Side-chain swaps in a minibinder against a Rhizobium radiobacter nucleotidyltransferase family protein

The surface this binder covers is made of two helical stretches and their adjoining loops, on a nucleotidyltransferase family protein from Rhizobium radiobacter. The binder is a small helical protein of 69 residues.

Target sequence: MARRSRLRHLFYGVTKYAVLQEDIMQLTIFQIEAIRGWARHEPLISEVYLFGSRAKGKATEASDTDIALRFTVDNSAVTGVFRLNGERWQNELASLTGLDISLSHLAGKDITPKHEQAVADHGVKLFSRQ

Starting binder: MDEFLELMFALVRDPNPELARRRAERIKEVGLTREEKLQKVRNMKRGVAKSDPERARSFQAAIEVLEEQ

On the target, one stretch runs from F30 to H41, followed by E42 in a loop, and the other from R88 to L96, with G98 just beyond. All structures and outcomes here come from a structure prediction model, not from measurement, and real binding may differ. Each variant is built on and compared with the reference, the best design so far. That is initially the starting binder, which the model cannot place on the target with confidence.

1. V48T changes a binder loop and F59L changes helix 4; without a dependable starting pose, neither old residue has known contacts. The doubly swapped binder is predicted to grip the target more tightly, and it becomes the reference. T48 hydrogen-bonds to the target's S95, which L59 only grazes. Threonine is about valine's size but adds a hydroxyl, a plausible anchor, although the swaps share the credit.

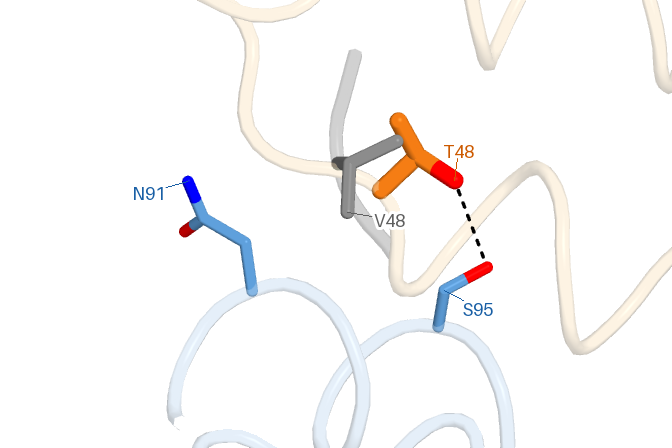
V48T near the target's N91 and S95, with the old side chain gray, the new one orange and target residues blue. Only one of the repeated predictions is pictured each time, with dashes for its possible hydrogen bonds; the text counts only contacts that most of the models share.

2. K40F and M44W both lie in binder helix 3. K40 rests on the target's F30, while M44 lies against the target's S95 and L96 and makes a backbone hydrogen bond to S95. Applied together, the swaps are predicted to be very detrimental to binding. No reliable pose emerges. Rigid rings may not fit where flexible chains did, but either swap could be responsible.

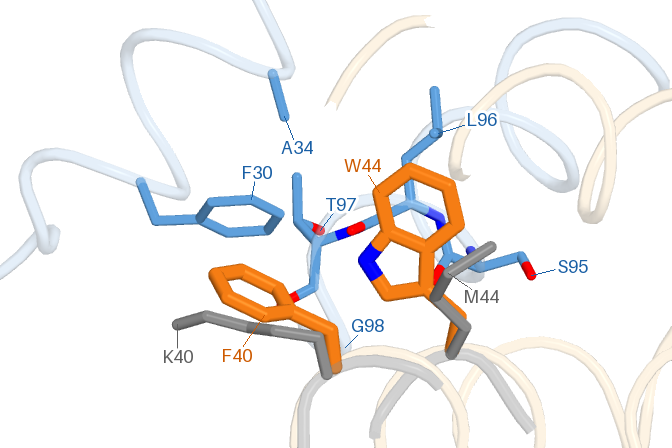
M44W and K40F laid onto the earlier pose, near the target's F30, S95 and L96.

3. F9S replaces a helix 1 ring that contacts the target's A34, G37, W38, H41 and L96, and A49L enlarges a loop residue that just brushes the target's N91. The predicted affinity exceeds that of the reference, so both are carried forward. S9 only skims the target's W38, H41 and L96, but L49 packs against its N91, and the binder's M8 gains contact with its F30. Relief of crowding at position 9, better packing at 49, or both may account for this.

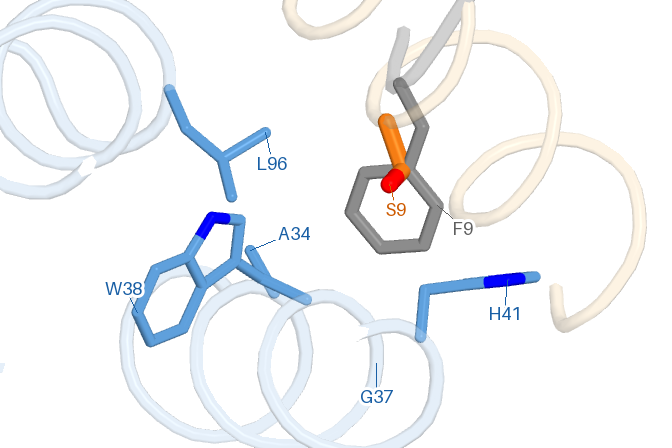
F9S beside the target's A34, G37, W38, H41 and L96.

4. M44F alone replaces the methionine lying over the target's S95 and L96. Introducing it sharply lowers the predicted affinity. The model no longer settles on a pose. Both side chains are hydrophobic, so shape is the likely issue: methionine can bend along a surface, whereas a flat ring cannot.

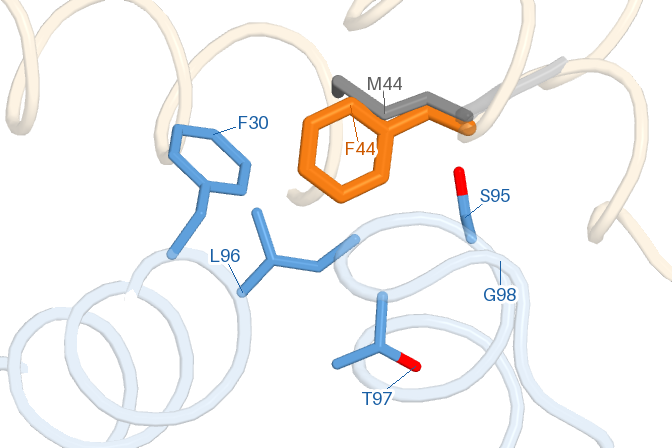
M44F laid onto the earlier pose, near the target's S95 and L96.

5. M8L branches a helix 1 side chain that leans on the target's F30. For the target interaction, this is modelled as strongly unfavorable. L8 still reaches the target's F30, although the binder's F4 no longer does. So modest a change in contacts does not readily explain so large a drop.

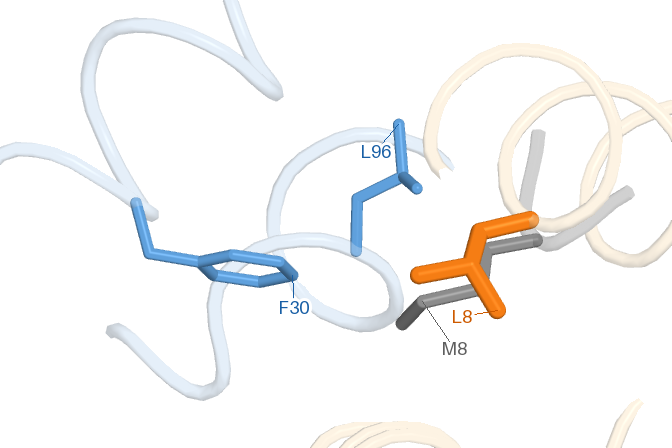
M8L with the target's F30 and L96.

6. G47K adds a long, charged side chain in helix 3, where glycine lightly touches the target's A94, S95 and G98. Predicted affinity for the target worsens greatly. The variant has no trustworthy pose. Glycine probably lets the helix approach the target closely, leaving little room for lysine.

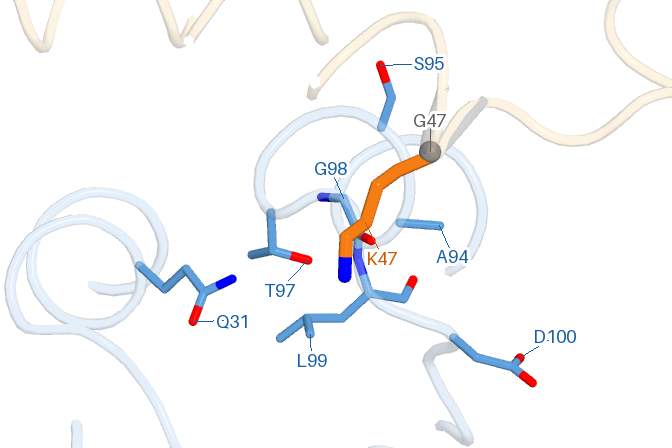
G47K laid onto the earlier pose, near the target's A94, S95 and G98.

7. K40A shortens the lysine on the target's F30, and N43E puts a charge on a helix 3 residue that grazes the target's S95, T97 and G98. This form of the binder is predicted to grip less tightly. E43 now packs on the target's L10, which A40 just reaches, and the binder's D52 meets the target's N91. Meanwhile, the binder's F4 and M8 leave the target's F30, and its L5 leaves the target's A34. The binder seems to have shifted, giving up hydrophobic packing along helix 1.

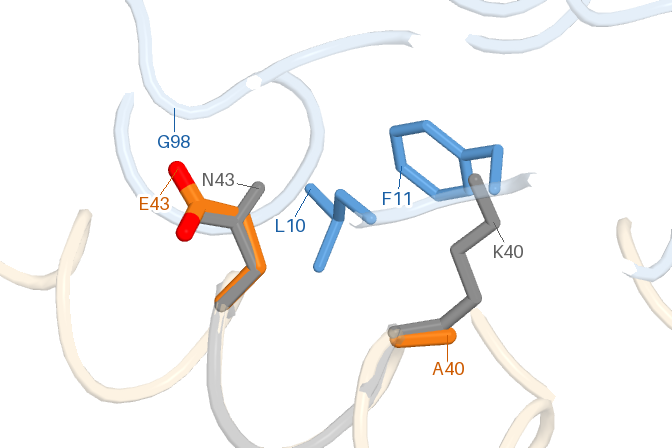
N43E and K40A, with the old binder laid onto the new pose, near the target's L10, F11 and G98.

8. L49Q makes a polar residue of the loop leucine that lies against the target's N91. Applied to this binder, it is predicted to be detrimental to binding. Q49 hydrogen-bonds to the target's N91, and the binder's E6 gains a salt bridge with the target's R40. Exposed polar groups already have water as a partner, so these bonds may repay less than leucine's packing did.

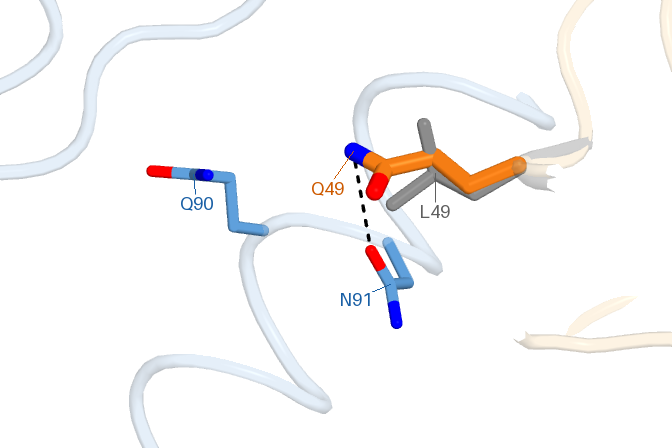
L49Q, with the old binder laid onto the new pose, beside the target's Q90 and N91.

9. L5Y replaces a helix 1 leucine touching the target's F30, E33 and A34, while M44K charges the side chain over the target's S95 and L96. The computed affinity trails that of the reference by a wide margin. No dependable pose remains. Tyrosine may be too bulky, or lysine's charge costly to bury against leucine; the pair cannot tell us which.

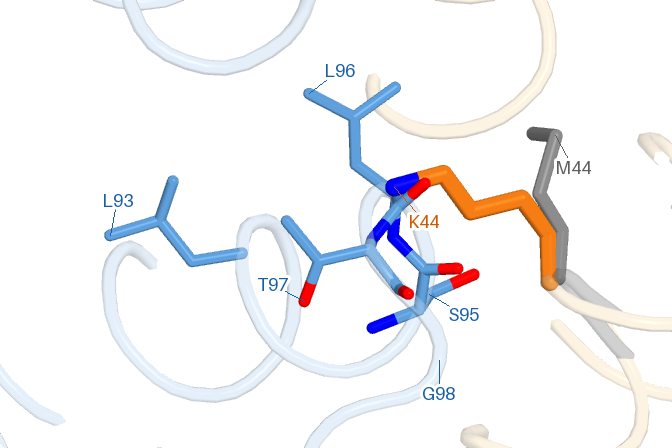
M44K laid onto the earlier pose, near the target's S95 and L96.

10. M44Y puts a ring at the position covering the target's S95 and L96, and L59Q alters a residue in faint contact with that S95. Introducing them lowers the predicted affinity steeply. The binder cannot be placed with confidence. This agrees with M44F in suggesting that rings fit poorly here, though L59Q may contribute.

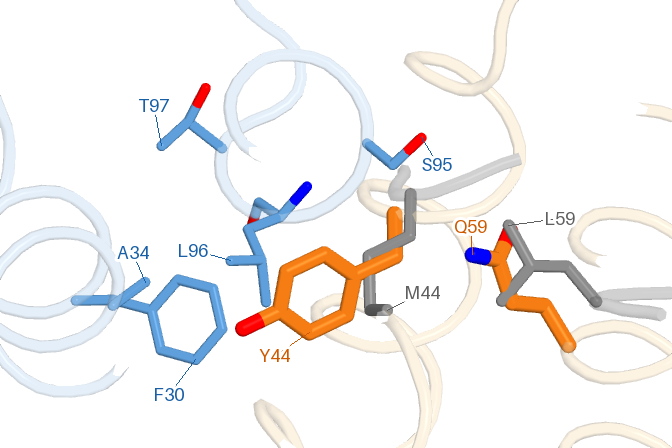
M44Y and L59Q near the target's F30, S95 and L96.

11. R13G removes a helix 1 side chain that lies against the target's H41, and K40R changes the basic residue on the target's F30. The combination is computed to be highly unfavorable for binding. Its pose is uncertain. Glycine offers no side-chain packing and tends to loosen helices, making it the likelier cause, but K40R is not tested separately.

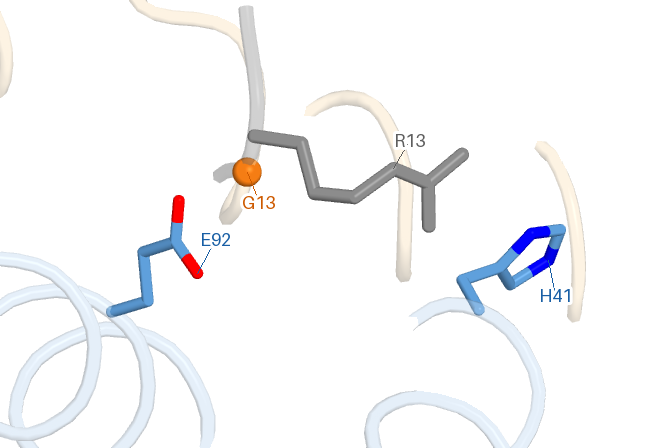
R13G laid onto the earlier pose, near the target's H41 and E92.

12. E6D shortens a helix 1 residue that hydrogen-bonds to the target's H41, and K40N shortens the one resting on the target's F30. With both in place, predicted affinity is much worse. The model finds no convincing arrangement. Reach may matter at either site: aspartate keeps glutamate's charge but is one carbon shorter, and asparagine lacks lysine's long hydrocarbon stem.

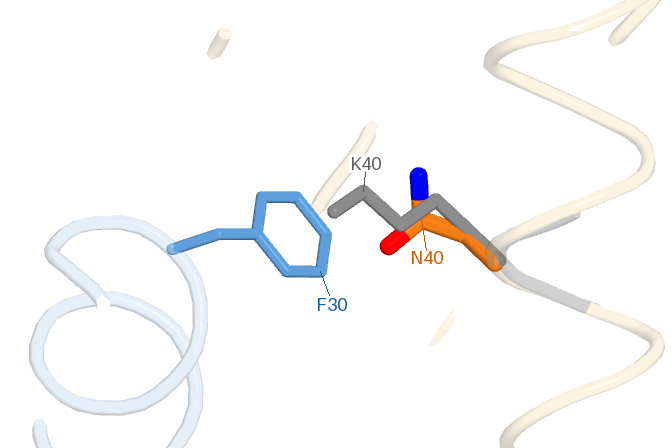
K40N beside the target's F30.

13. T48V removes the hydroxyl bonded to the target's S95, and L59K charges a residue that brushes the same serine. The resulting binder is expected to grip far less tightly. Like the starting design, which also has V48, it lacks a reliable pose. That supports a role for the threonine's hydrogen bond, although position 59 changes in both comparisons.

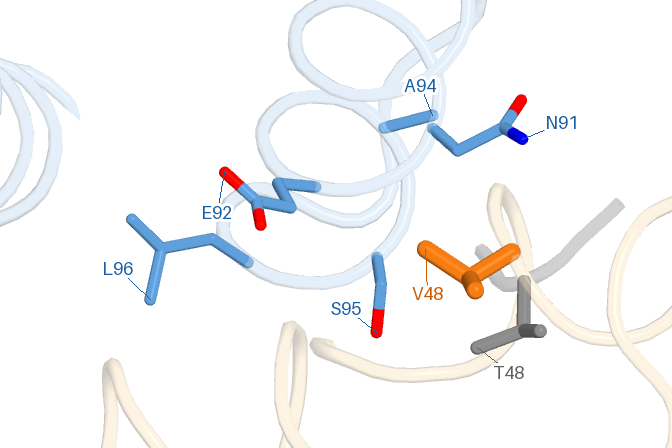
T48V laid onto the earlier pose, near the target's N91, S95 and L96.

14. R13Y sets a ring in place of the arginine on the target's H41, and K40S trims the lysine on the target's F30. These swaps are predicted to be severely detrimental to binding. No pose is well defined. Tyrosine may be a poor substitute for arginine's flexibility and charge, and serine may be too short to reach its partner.

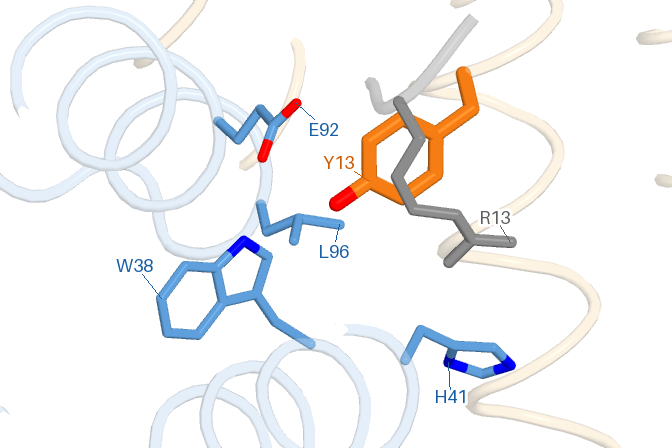
R13Y near the target's W38, H41, E92 and L96.

15. R13E, made alone, reverses the charge of the residue against the target's H41. The affinity it confers is predicted to fall far below the reference's. The pose becomes unreliable, and here position 13 alone is responsible. Glutamate is shorter than arginine and may also be repelled by the target's nearby E42 and E92.

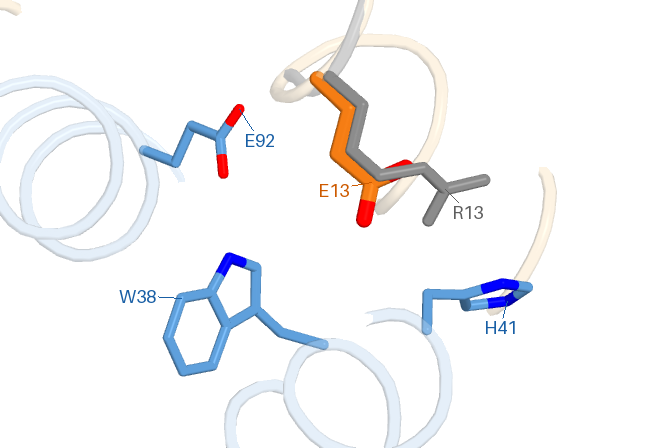
R13E laid onto the earlier pose, near the target's W38, H41 and E92.

16. E6I and R13V make hydrophobic residues of two that meet the target's H41, the first by a hydrogen bond and the second by packing. Introducing the pair greatly reduces the expected affinity. The model cannot position this variant reliably. Neither new side chain can hydrogen-bond, suggesting that this edge of the site prefers long, polar partners.

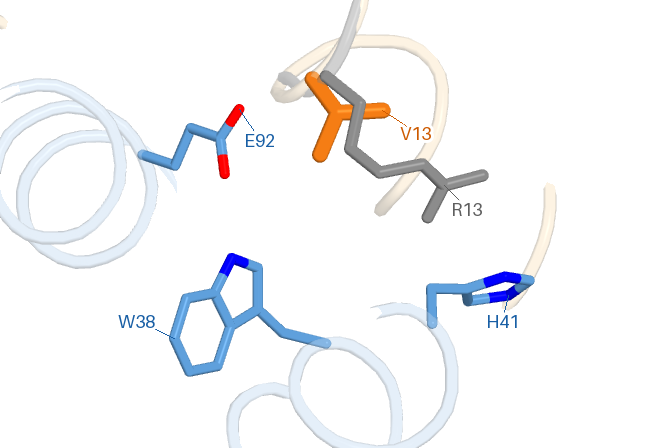
R13V laid onto the earlier pose, near the target's W38, H41 and E92.

17. S9I enlarges the helix 1 serine that skims the target's W38, H41 and L96. The predicted effect on binding is strongly favorable, and this variant becomes the reference. I9 packs against the target's G37, W38 and L96, while the binder's F4 and M8 lose contact with the target's F30. Glycine's missing side chain probably leaves a hydrophobic hollow that serine underfills and isoleucine suits. The original phenylalanine may have been too large, though its removal was never tested alone.

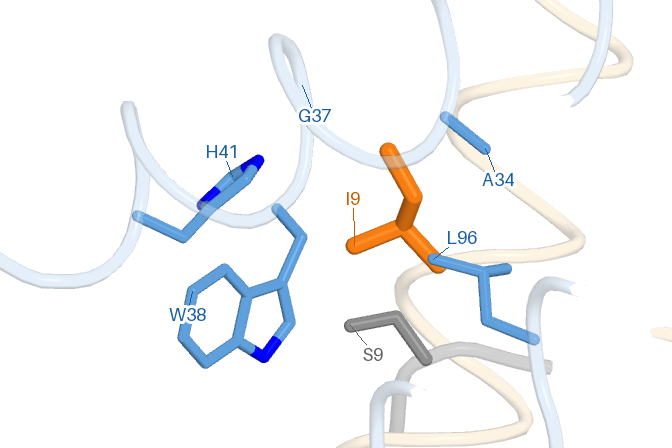
S9I beside the target's A34, G37, W38, H41 and L96.

18. E6K and R13E reverse two charges on helix 1. E6 hydrogen-bonds to the target's H41. In the new reference, R13 packs on that histidine, hydrogen-bonds to its backbone and forms a salt bridge with the target's E42, despite lying near the target's positively charged R88. Predicted affinity worsens drastically. No credible pose survives. E13 would put an acid opposite the target's E42, consistent with R13E alone, and K6 may add to the loss.

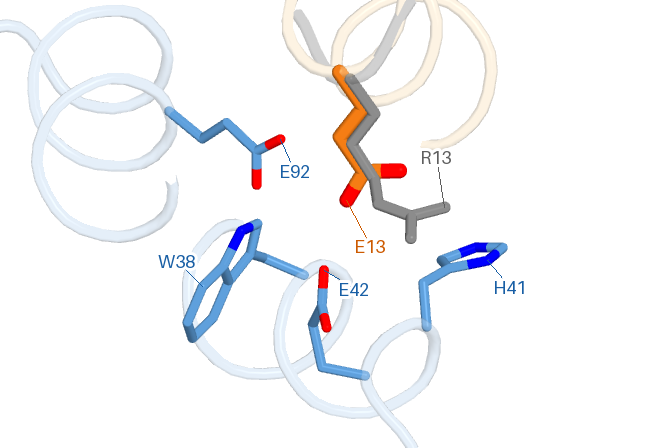
R13E laid onto the earlier pose, near the target's W38, H41, E42 and E92.

19. V12I adds one carbon to a helix 1 residue contacting the target's E92, S95 and L96, while L32F changes a loop residue with no consistent target contact. This form is predicted to grip the target less tightly. I12 keeps the same partners and F32 gains no steady ones, so the contacts do not explain the decline. Crowding at 12 or a disturbed binder loop are both possible.

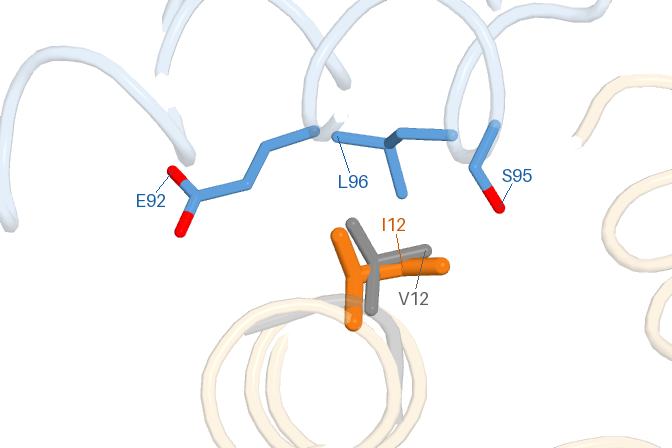
V12I beside the target's E92, S95 and L96.

The best design overall is variant 17, which differs from the start by F9I, V48T, A49L and F59L. It has a confidently modelled interface and is predicted to bind far better than the starting binder.

Final binder: MDEFLELMIALVRDPNPELARRRAERIKEVGLTREEKLQKVRNMKRGTLKSDPERARSLQAAIEVLEEQ

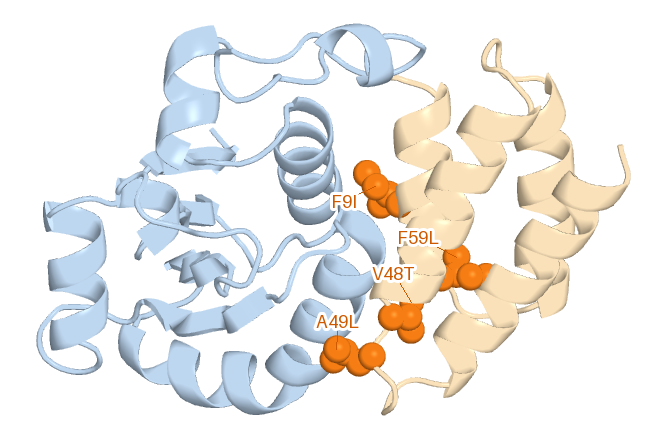
The whole final complex, with the target pale blue, the binder pale orange and side chains that differ from the start as orange spheres.

For this target, the predictions favor a hydrophobic center with polar contacts around it. On binder helix 1, that means a medium, branched side chain at 9, isoleucine being the best tried, against the target's G37, W38 and L96. It is flanked by L5 on the target's F30, E33 and A34, and V12 on its E92, S95 and L96. Long, polar side chains suit the edge: binder E6 for the target's H41, and R13 for its H41 and E42.

Along helix 3 and the following loop, the predictions favor flexible M44 over the target's S95 and L96, glycine at 47, a hydroxyl at 48 for the target's S95, and leucine rather than glutamine at 49. The binder's K40 rests on the target's F30, and its D52 on the target's N91. The cases for L5, E6, V12, K40 and T48 are less certain, since each changes only alongside another swap.

The clearest things to avoid, judging by single swaps, are a ring at binder position 44, lysine at 47, an acid at 13 and, for reasons the contacts leave unclear, leucine at 8. An added hydrogen bond or salt bridge does not by itself ensure better predicted binding.